Reading side chain changes in a minibinder for a Beggiatoa Holliday junction resolvase

The target, a Holliday junction resolvase from Beggiatoa (possibly one domain of it): MQRISQKIIGVPYGKTKDEIGQLLLRNWQNAIVEQTKNLPKIKGVCVLKLNFLLPADKFPARFPYGPDLEGLIGRVMDSLNSTIFSEVAGGHSCIMSLSVKKTKVPSDKEAGVWLEILTLDS

The starting binder, 70 residues long: MKVEVEKKEDYALLRIRKGDEIVMAVEYKTKDDNTYDLTITIPKSFLKGKNIKEALKIVKKLKIFKKFFQ

Folding the sequences together gives this model.
């Protein structure tokens, strides 16, 4: 059984239409790759847990509204195909279970995503 | 196929069954004003292709979960 636990630092982004947002999304995706490139590679079926740490000033006043969760999850999973999932056929399709949290944090300094992966070894 | 749904203020559960076997489960919980948990589980025997990504698209469209994706 392998266990990966890592905070990825940066302001999470999911989907965007404009060019400034596309740059910020690319920066977030690059941060994911850079901060996970030296972590162990997953070889099989796994459980993925994500805790998105979202800045309060970018979070709507009424919880649980905020950034599109599908987009946030998708960008992290796609980025991990280049690193943690780069050695498993189908990449993040090896994820059997996904647990996701949204957590408000005071500022961009605390922003990121806590990543946890557990393998389901036989 | 059977679809089971349970919904409360701080909790929602959807299960899809084929006979006695759960082929997908989606669970939502809030812990407090600052966090909520969404869990999607697909058993190993049905885990092929992009199942988690497809499940997210389906869950996002369901009224009981929709507001948590906005």
């Amino acid at each position: 059984m392998q266990r990966i636990s890592q905070k990825i630092i940066g302001v999470p982004y999911g989907k965007t239409k404009d060019e400034i947002g596309q740059l910020l999304l690319r920066n977030w995706q690059n941060a994911i790759v850079e901060q996970t490139k030296n972590l162990p590679k997953i070889k099989g079926v796994c459980v993925l847990k994500l805790n998105f740490l979202l800045p309060a000033d970018k979070f709507p006043a009424r919880f649980p509204y905020g950034p599109d969760l599908e987009g946030l999850i998708g960008r992290v999973m796609d980025s991990l195909n280049s690193t943690i999932f780069s050695e498993v056929a189908g990449g993040h399709s090896c994820i059997m279970s996904l647990s996701v949290k949204k957590t408000k944090v005071p500022s961009d300094k605390e922003a990121g995503v806590w990543l946890e992966i557990l393998t389901l070894d036989s | 196929m059977k679809v089971e749904v349970e919904k409360k203020e701080d909790y929602a559960l959807l299960r899809i069954r084929k006979g006695d076997e759960i082929v997908m489960a989606v669970e939502y919980k809030t812990k407090d004003d600052n966090t909520y948990d969404l869990t999607i589980t697909i058993p190993k025997s049905f885990l092929k292709g992009k199942n988690i990504k497809e499940a997210l698209k389906i869950v996002k469209k369901l009224k009981i979960f929709k507001k948590f994706f906005q």

The site combines a target strand, roughly S97 to K104, with a helical face carrying L69, E70, I73, G74, M77 and D78. The binder's fourth strand pairs with that strand, its second helix lies against the helical face, and its tail reaches toward target L69. All structures and effects here are computed predictions, with nothing measured. Each variant is made from the running best and compared with it.

L to Q at position 38 is expected to reduce affinity. Binder L38 sits in the pairing strand, making a backbone hydrogen bond to target V100, and with glutamine the model finds no reliable binding arrangement. A polar amide may be a poor fit so near the greasy target residues L69, I73 and V100.

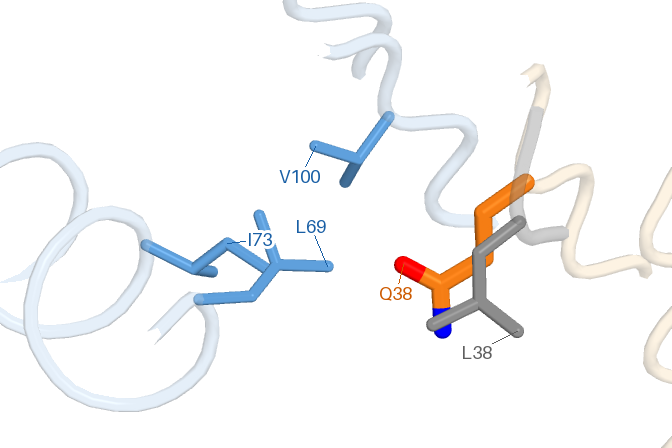
L to Q at position 38, overlaid on the earlier pose near target L69, I73 and V100, with the old side chain gray, the new one orange and target residues blue. These views use one predicted model apiece and draw its polar contacts as dashes; the text goes by what most predictions agree on, which may be fewer bonds.

T to N at position 35 is expected to enhance affinity greatly, and it becomes the running best. Both residues, early in the pairing strand, only graze the target. Elsewhere, binder F68 gains packing on target V100 and binder Q70 a hydrogen bond to the backbone of target K102, while binder Y36 and F69 stop packing on target F63 and L69, respectively. The benefit may be indirect, through a reseated tail.

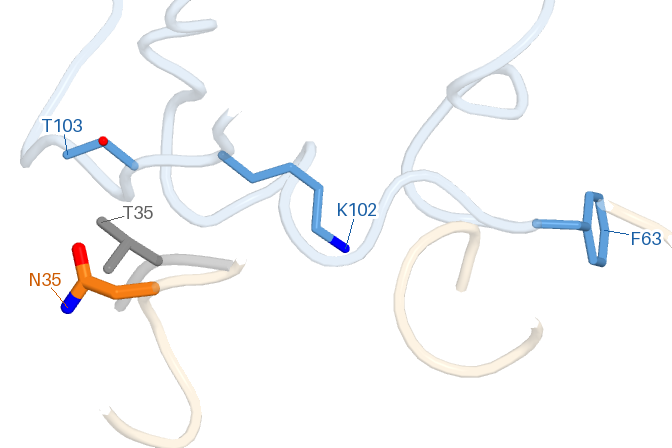
T to N at position 35, near target F63, K102 and T103.

With K to R at position 53, a large drop in affinity is expected. This second-helix residue keeps its salt bridge to target D78 and its packing on M77, but trades H92 for G74 and comes close to the positive R75. Binder F68 also loses its hold on target V100 and K102. Repulsion and a loosened tail could both contribute.

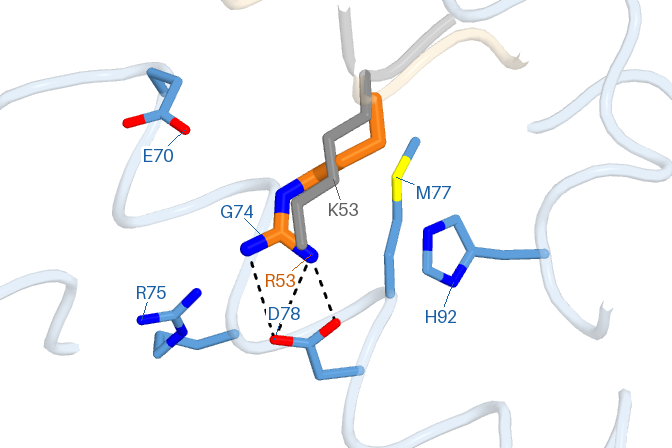
K to R at position 53, among target G74, R75, M77, D78 and H92.

Combining K to I at position 29, Y to K at position 36, D to E at position 37 and K to R at position 53 is expected to enhance affinity, and all four carry forward. Binder position 29 has no steady target contact. In the pairing strand, K36 gives up the tyrosine's packing and backbone bond to target K102, while E37 reaches target S99 as well as K101. Binder R53 again bridges to target D78, now without crowding R75. This variant cannot assign the credit, but it shows that a mutation unfavorable alone can belong to a favorable set.

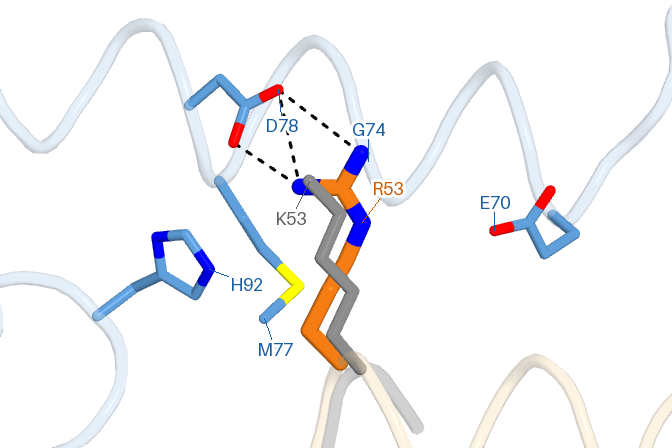
K to R at position 53 within the combined variant, near target G74, M77, D78 and H92.

R to L at position 53 is expected to reduce affinity. Leucine still packs on target G74 and M77 and adds H92, but cannot form the salt bridge to D78. Hydrophobic contact apparently does not make up for the charge pair.

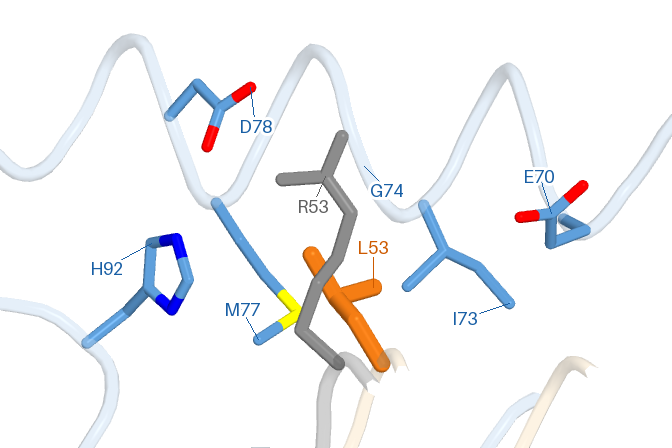
R to L at position 53, beside target G74, M77, D78 and H92.

Taken together, E to Q at position 37, K to E at position 44, L to I at position 56 and F to Y at position 68 are expected to reduce affinity sharply. Binder Q37 only brushes the target strand. E44 still touches target V45, and I56 keeps the leucine's contacts with target E70, I73 and L98. In the tail, Y68 loses the phenylalanine's packing on target L69 and V100 and its backbone bond to K102. The added hydroxyl may suit that greasy patch poorly, though no mutation is isolated here.

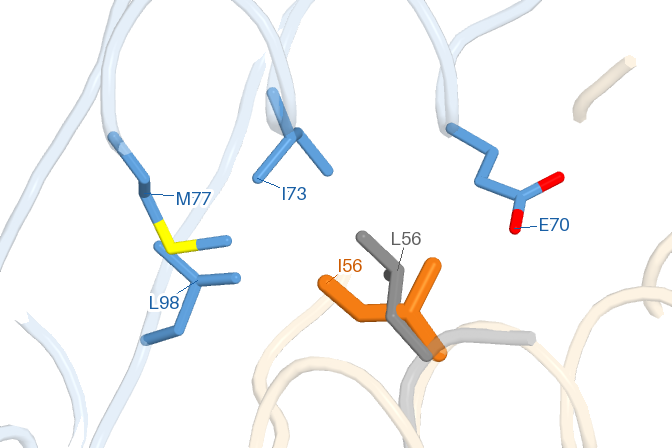
L to I at position 56, facing target E70, I73, M77 and L98.

A steep fall in affinity is expected from P to Y at position 43, L to F at position 47, R to S at position 53 and Q to I at position 70. Binder Y43 makes no lasting contact, and F47 in the first helix keeps target M96 but loses V45. Binder S53 hydrogen bonds to target H92 in place of the D78 bridge and helix packing, while I70 exchanges the bond to target K102 for packing on F63. Any of these losses could matter.

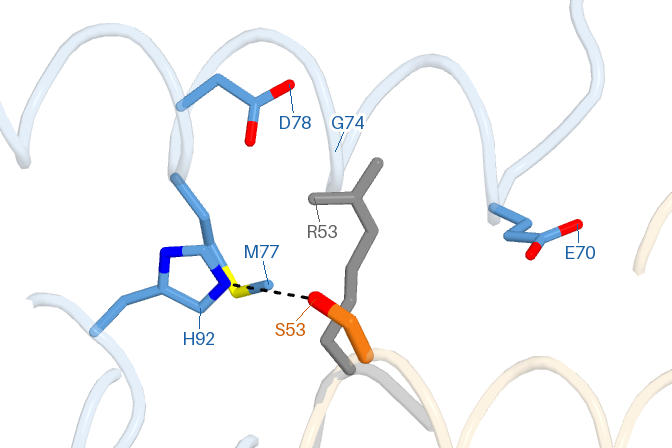
R to S at position 53, near target M77, D78 and H92.

R to W at position 53 is expected to reduce affinity severely. Tryptophan spreads across target E70, I73, G74 and M77, yet the D78 salt bridge is gone. As with leucine, covering more residues seems a poor substitute for pairing with the acid.

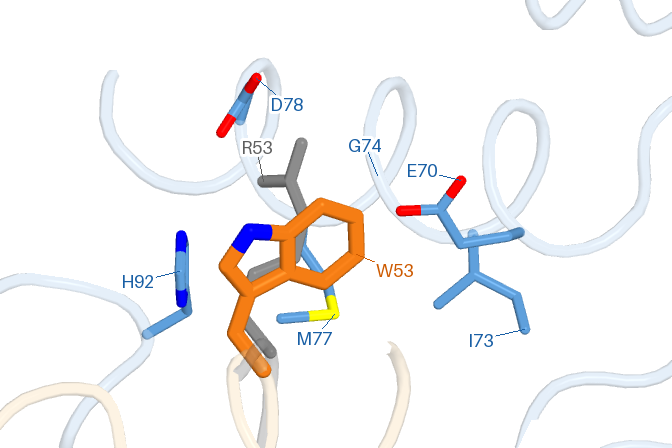
R to W at position 53, against target E70, I73, G74 and M77, with D78 nearby.

For L to Y at position 38, the expectation is much lower affinity. The leucine's backbone bonded to target V100, whereas the tyrosine variant has no dependable pose. Like glutamine, tyrosine brings a polar group to a hydrophobic spot, and its bulk may also obstruct strand pairing.

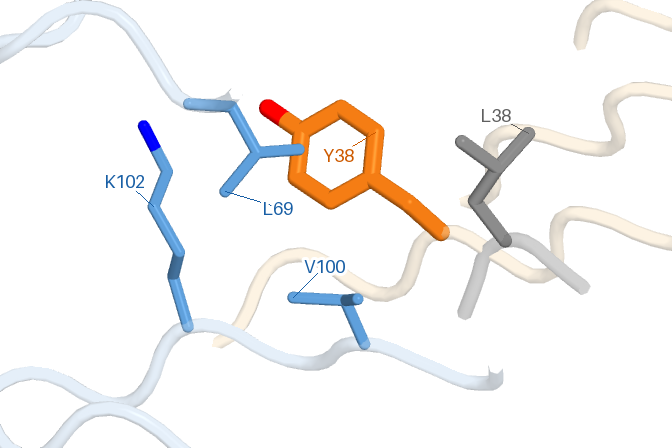
L to Y at position 38, near target L69, V100 and K102.

G to E at position 49 is expected to enhance affinity and joins the running best. Neither residue has a steady target contact, and the only interface change is that binder E37 stops packing on target S99, so the contacts do not explain the gain. Glutamate favors helices more than glycine does and might steady the binder's first helix.

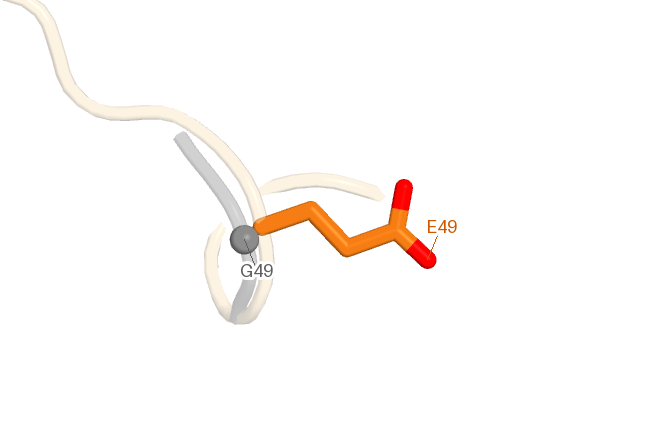
G to E at position 49, with no target residue close enough to draw.

The set of N to D at position 34, L to M at position 38, K to R at position 44 and N to H at position 51 is expected to reduce affinity. Binder D34 remains marginal, M38 preserves the backbone bond to target V100, and H51 touches target S93 as asparagine did. Binder R44 keeps target V45 and adds a salt bridge to D121, but binder K60 now sits near the like-charged target K15. The cause is unclear, and a new salt bridge evidently does not guarantee a gain.

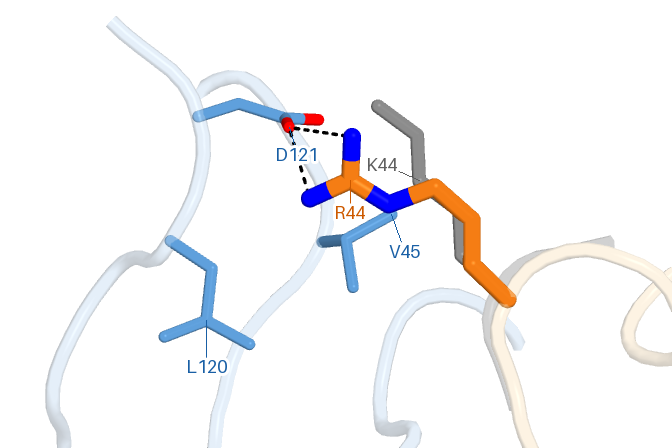
K to R at position 44, near target V45, L120 and D121.

Affinity is expected to fall substantially with N to T at position 35, I to L at position 42, R to P at position 53 and F to M at position 68. Binder T35 stays peripheral, L42 keeps the backbone bond to target M96, and M68 retains most of the phenylalanine's contacts. Binder P53 loses the bridge to target D78, and its helix neighbors I52 and L56 slip off target M96 and L98. Proline may distort that helix, though the other mutations could share the blame.

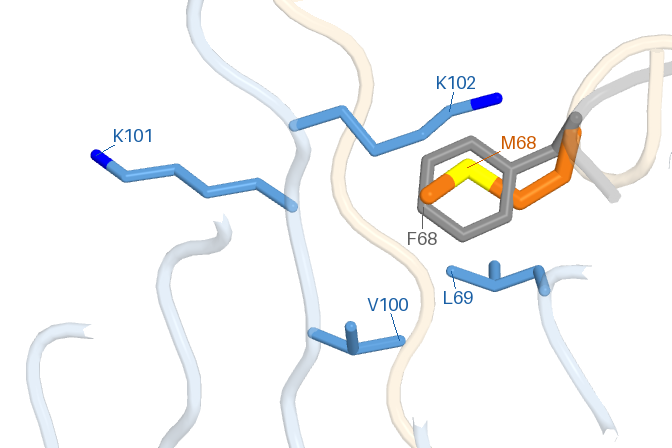
F to M at position 68, beside target L69, V100, K101 and K102.

V to I at position 5 is expected to leave affinity about the same, so the running best stands. This first-strand position has no steady target contact with either residue.

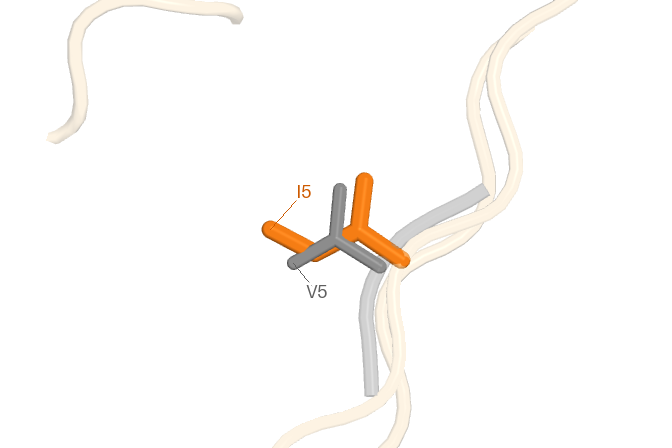
V to I at position 5, with no target residue close enough to draw.

I to L at position 22 brings no appreciable change in expected affinity and is not kept. It is a conservative swap in the binder's third strand, out of steady contact before and after.

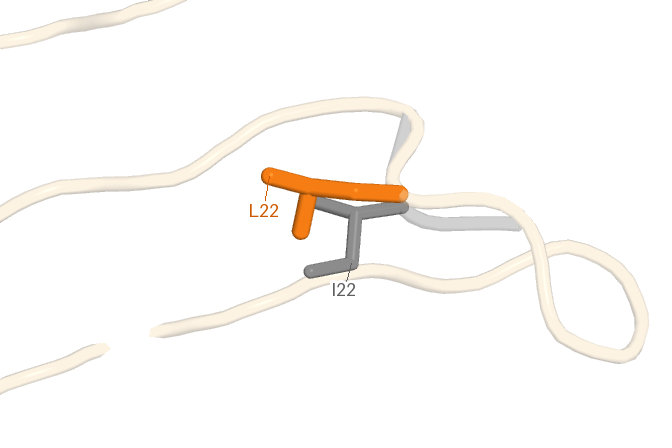
I to L at position 22, with no target residue close enough to draw.

K to E at position 60 is expected to reduce affinity heavily. The lysine, in the second helix, forms a salt bridge with target E70, and glutamate puts a like charge there instead. Binder R53 and L56 also lose target M77 and L98, suggesting that repulsion unsettles the helix's fit.

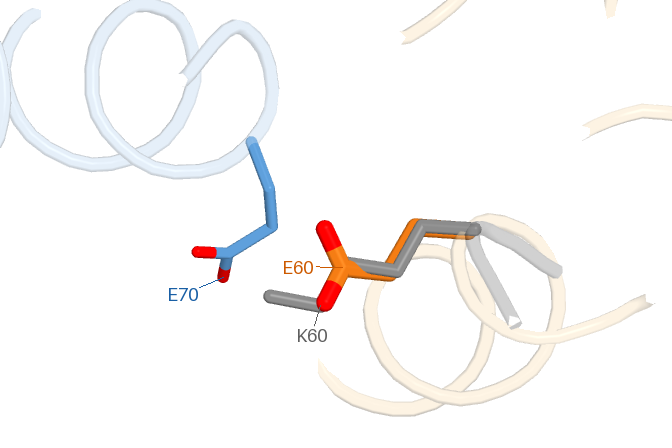
K to E at position 60, opposite target E70.

From E to D at position 37, a large reduction in affinity is expected. Both acids pack on target K101, but with aspartate, binder R53 loses target M77 and binder F68 stops packing on target K102. The longer side chain may allow better seating, although the local contact does not show how. This reversal suggests that E37 contributed to the earlier combined gain.

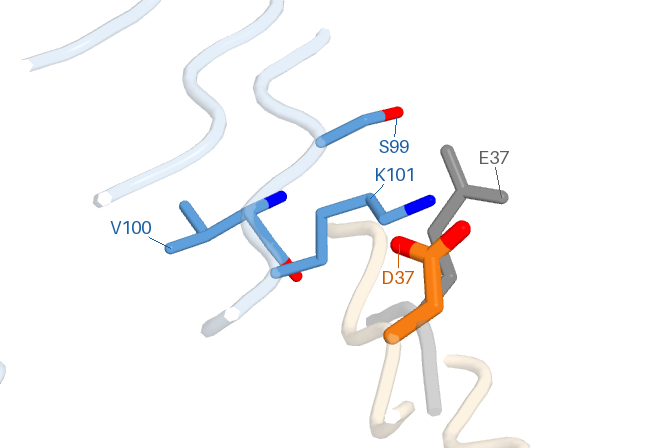
E to D at position 37, alongside target S99, V100 and K101.

K to A at position 36, N to V at position 51, I to A at position 52 and K to L at position 60 are together expected to reduce affinity drastically. No credible pose emerges. Binder K36 only skimmed the target, but N51 touched target S93, I52 packed on I95, M96 and L98, and K60 paired with E70. Removing a hydrophobic anchor and a salt bridge at once is a plausible cause.

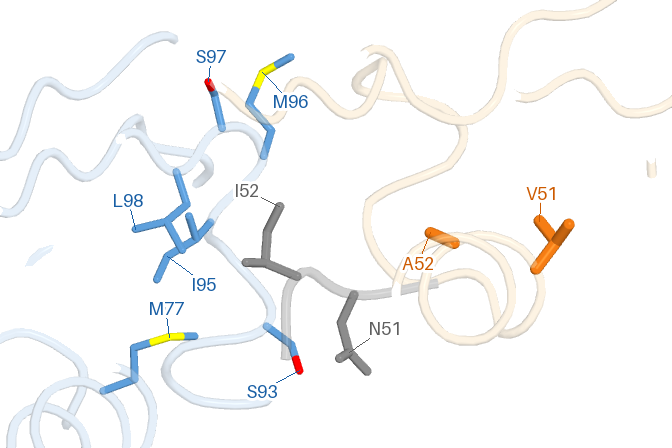
I to A at position 52 and N to V at position 51, overlaid on the earlier pose near target S93, I95, M96 and L98.

The best design overall is the one reached with G to E at position 49: MKVEVEKKEDYALLRIRKGDEIVMAVEYITKDDNNKELTITIPKSFLKEKNIREALKIVKKLKIFKKFFQ

It also carries I29, N35, K36, E37 and R53. Its modelled interface is confident, and its expected affinity is far above that of the start.

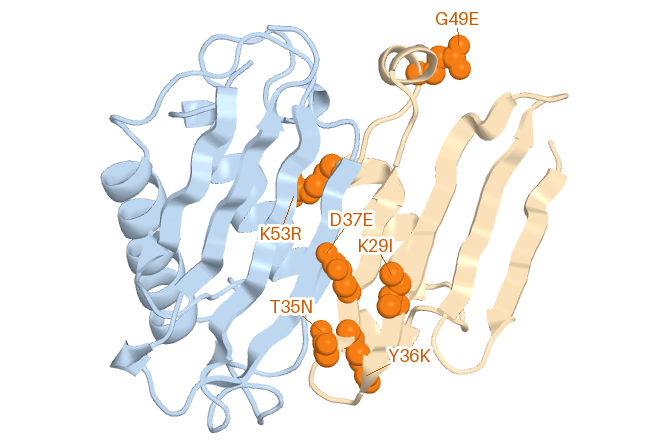
The final complex, with the target pale blue, the binder pale orange and side chains that differ from the start as orange spheres.

The predictions favor a binder that extends the target's sheet, with the backbones of binder positions 38, 40 and 42 bonding to target V100, L98 and M96, and binder T39 and T41 bonding to target S99 and S97. They prefer leucine to glutamine or tyrosine at binder position 38, and glutamate to aspartate at 37. Hydrophobic binder residues L47, I52 and L56 cover target V45, I73, I95, M96 and L98, and F68 and F69 seat the tail around target L69 and V100, though these were never changed singly. Long positive side chains at binder positions 53 and 60 suit target D78 and E70, with arginine at 53 depending on its context. At the margins, the predictions favor binder N35 over threonine and E49 over glycine. They argue against polar or bulky residues at 38, trading the charge at 53 for more packing, and placing an acid opposite target E70.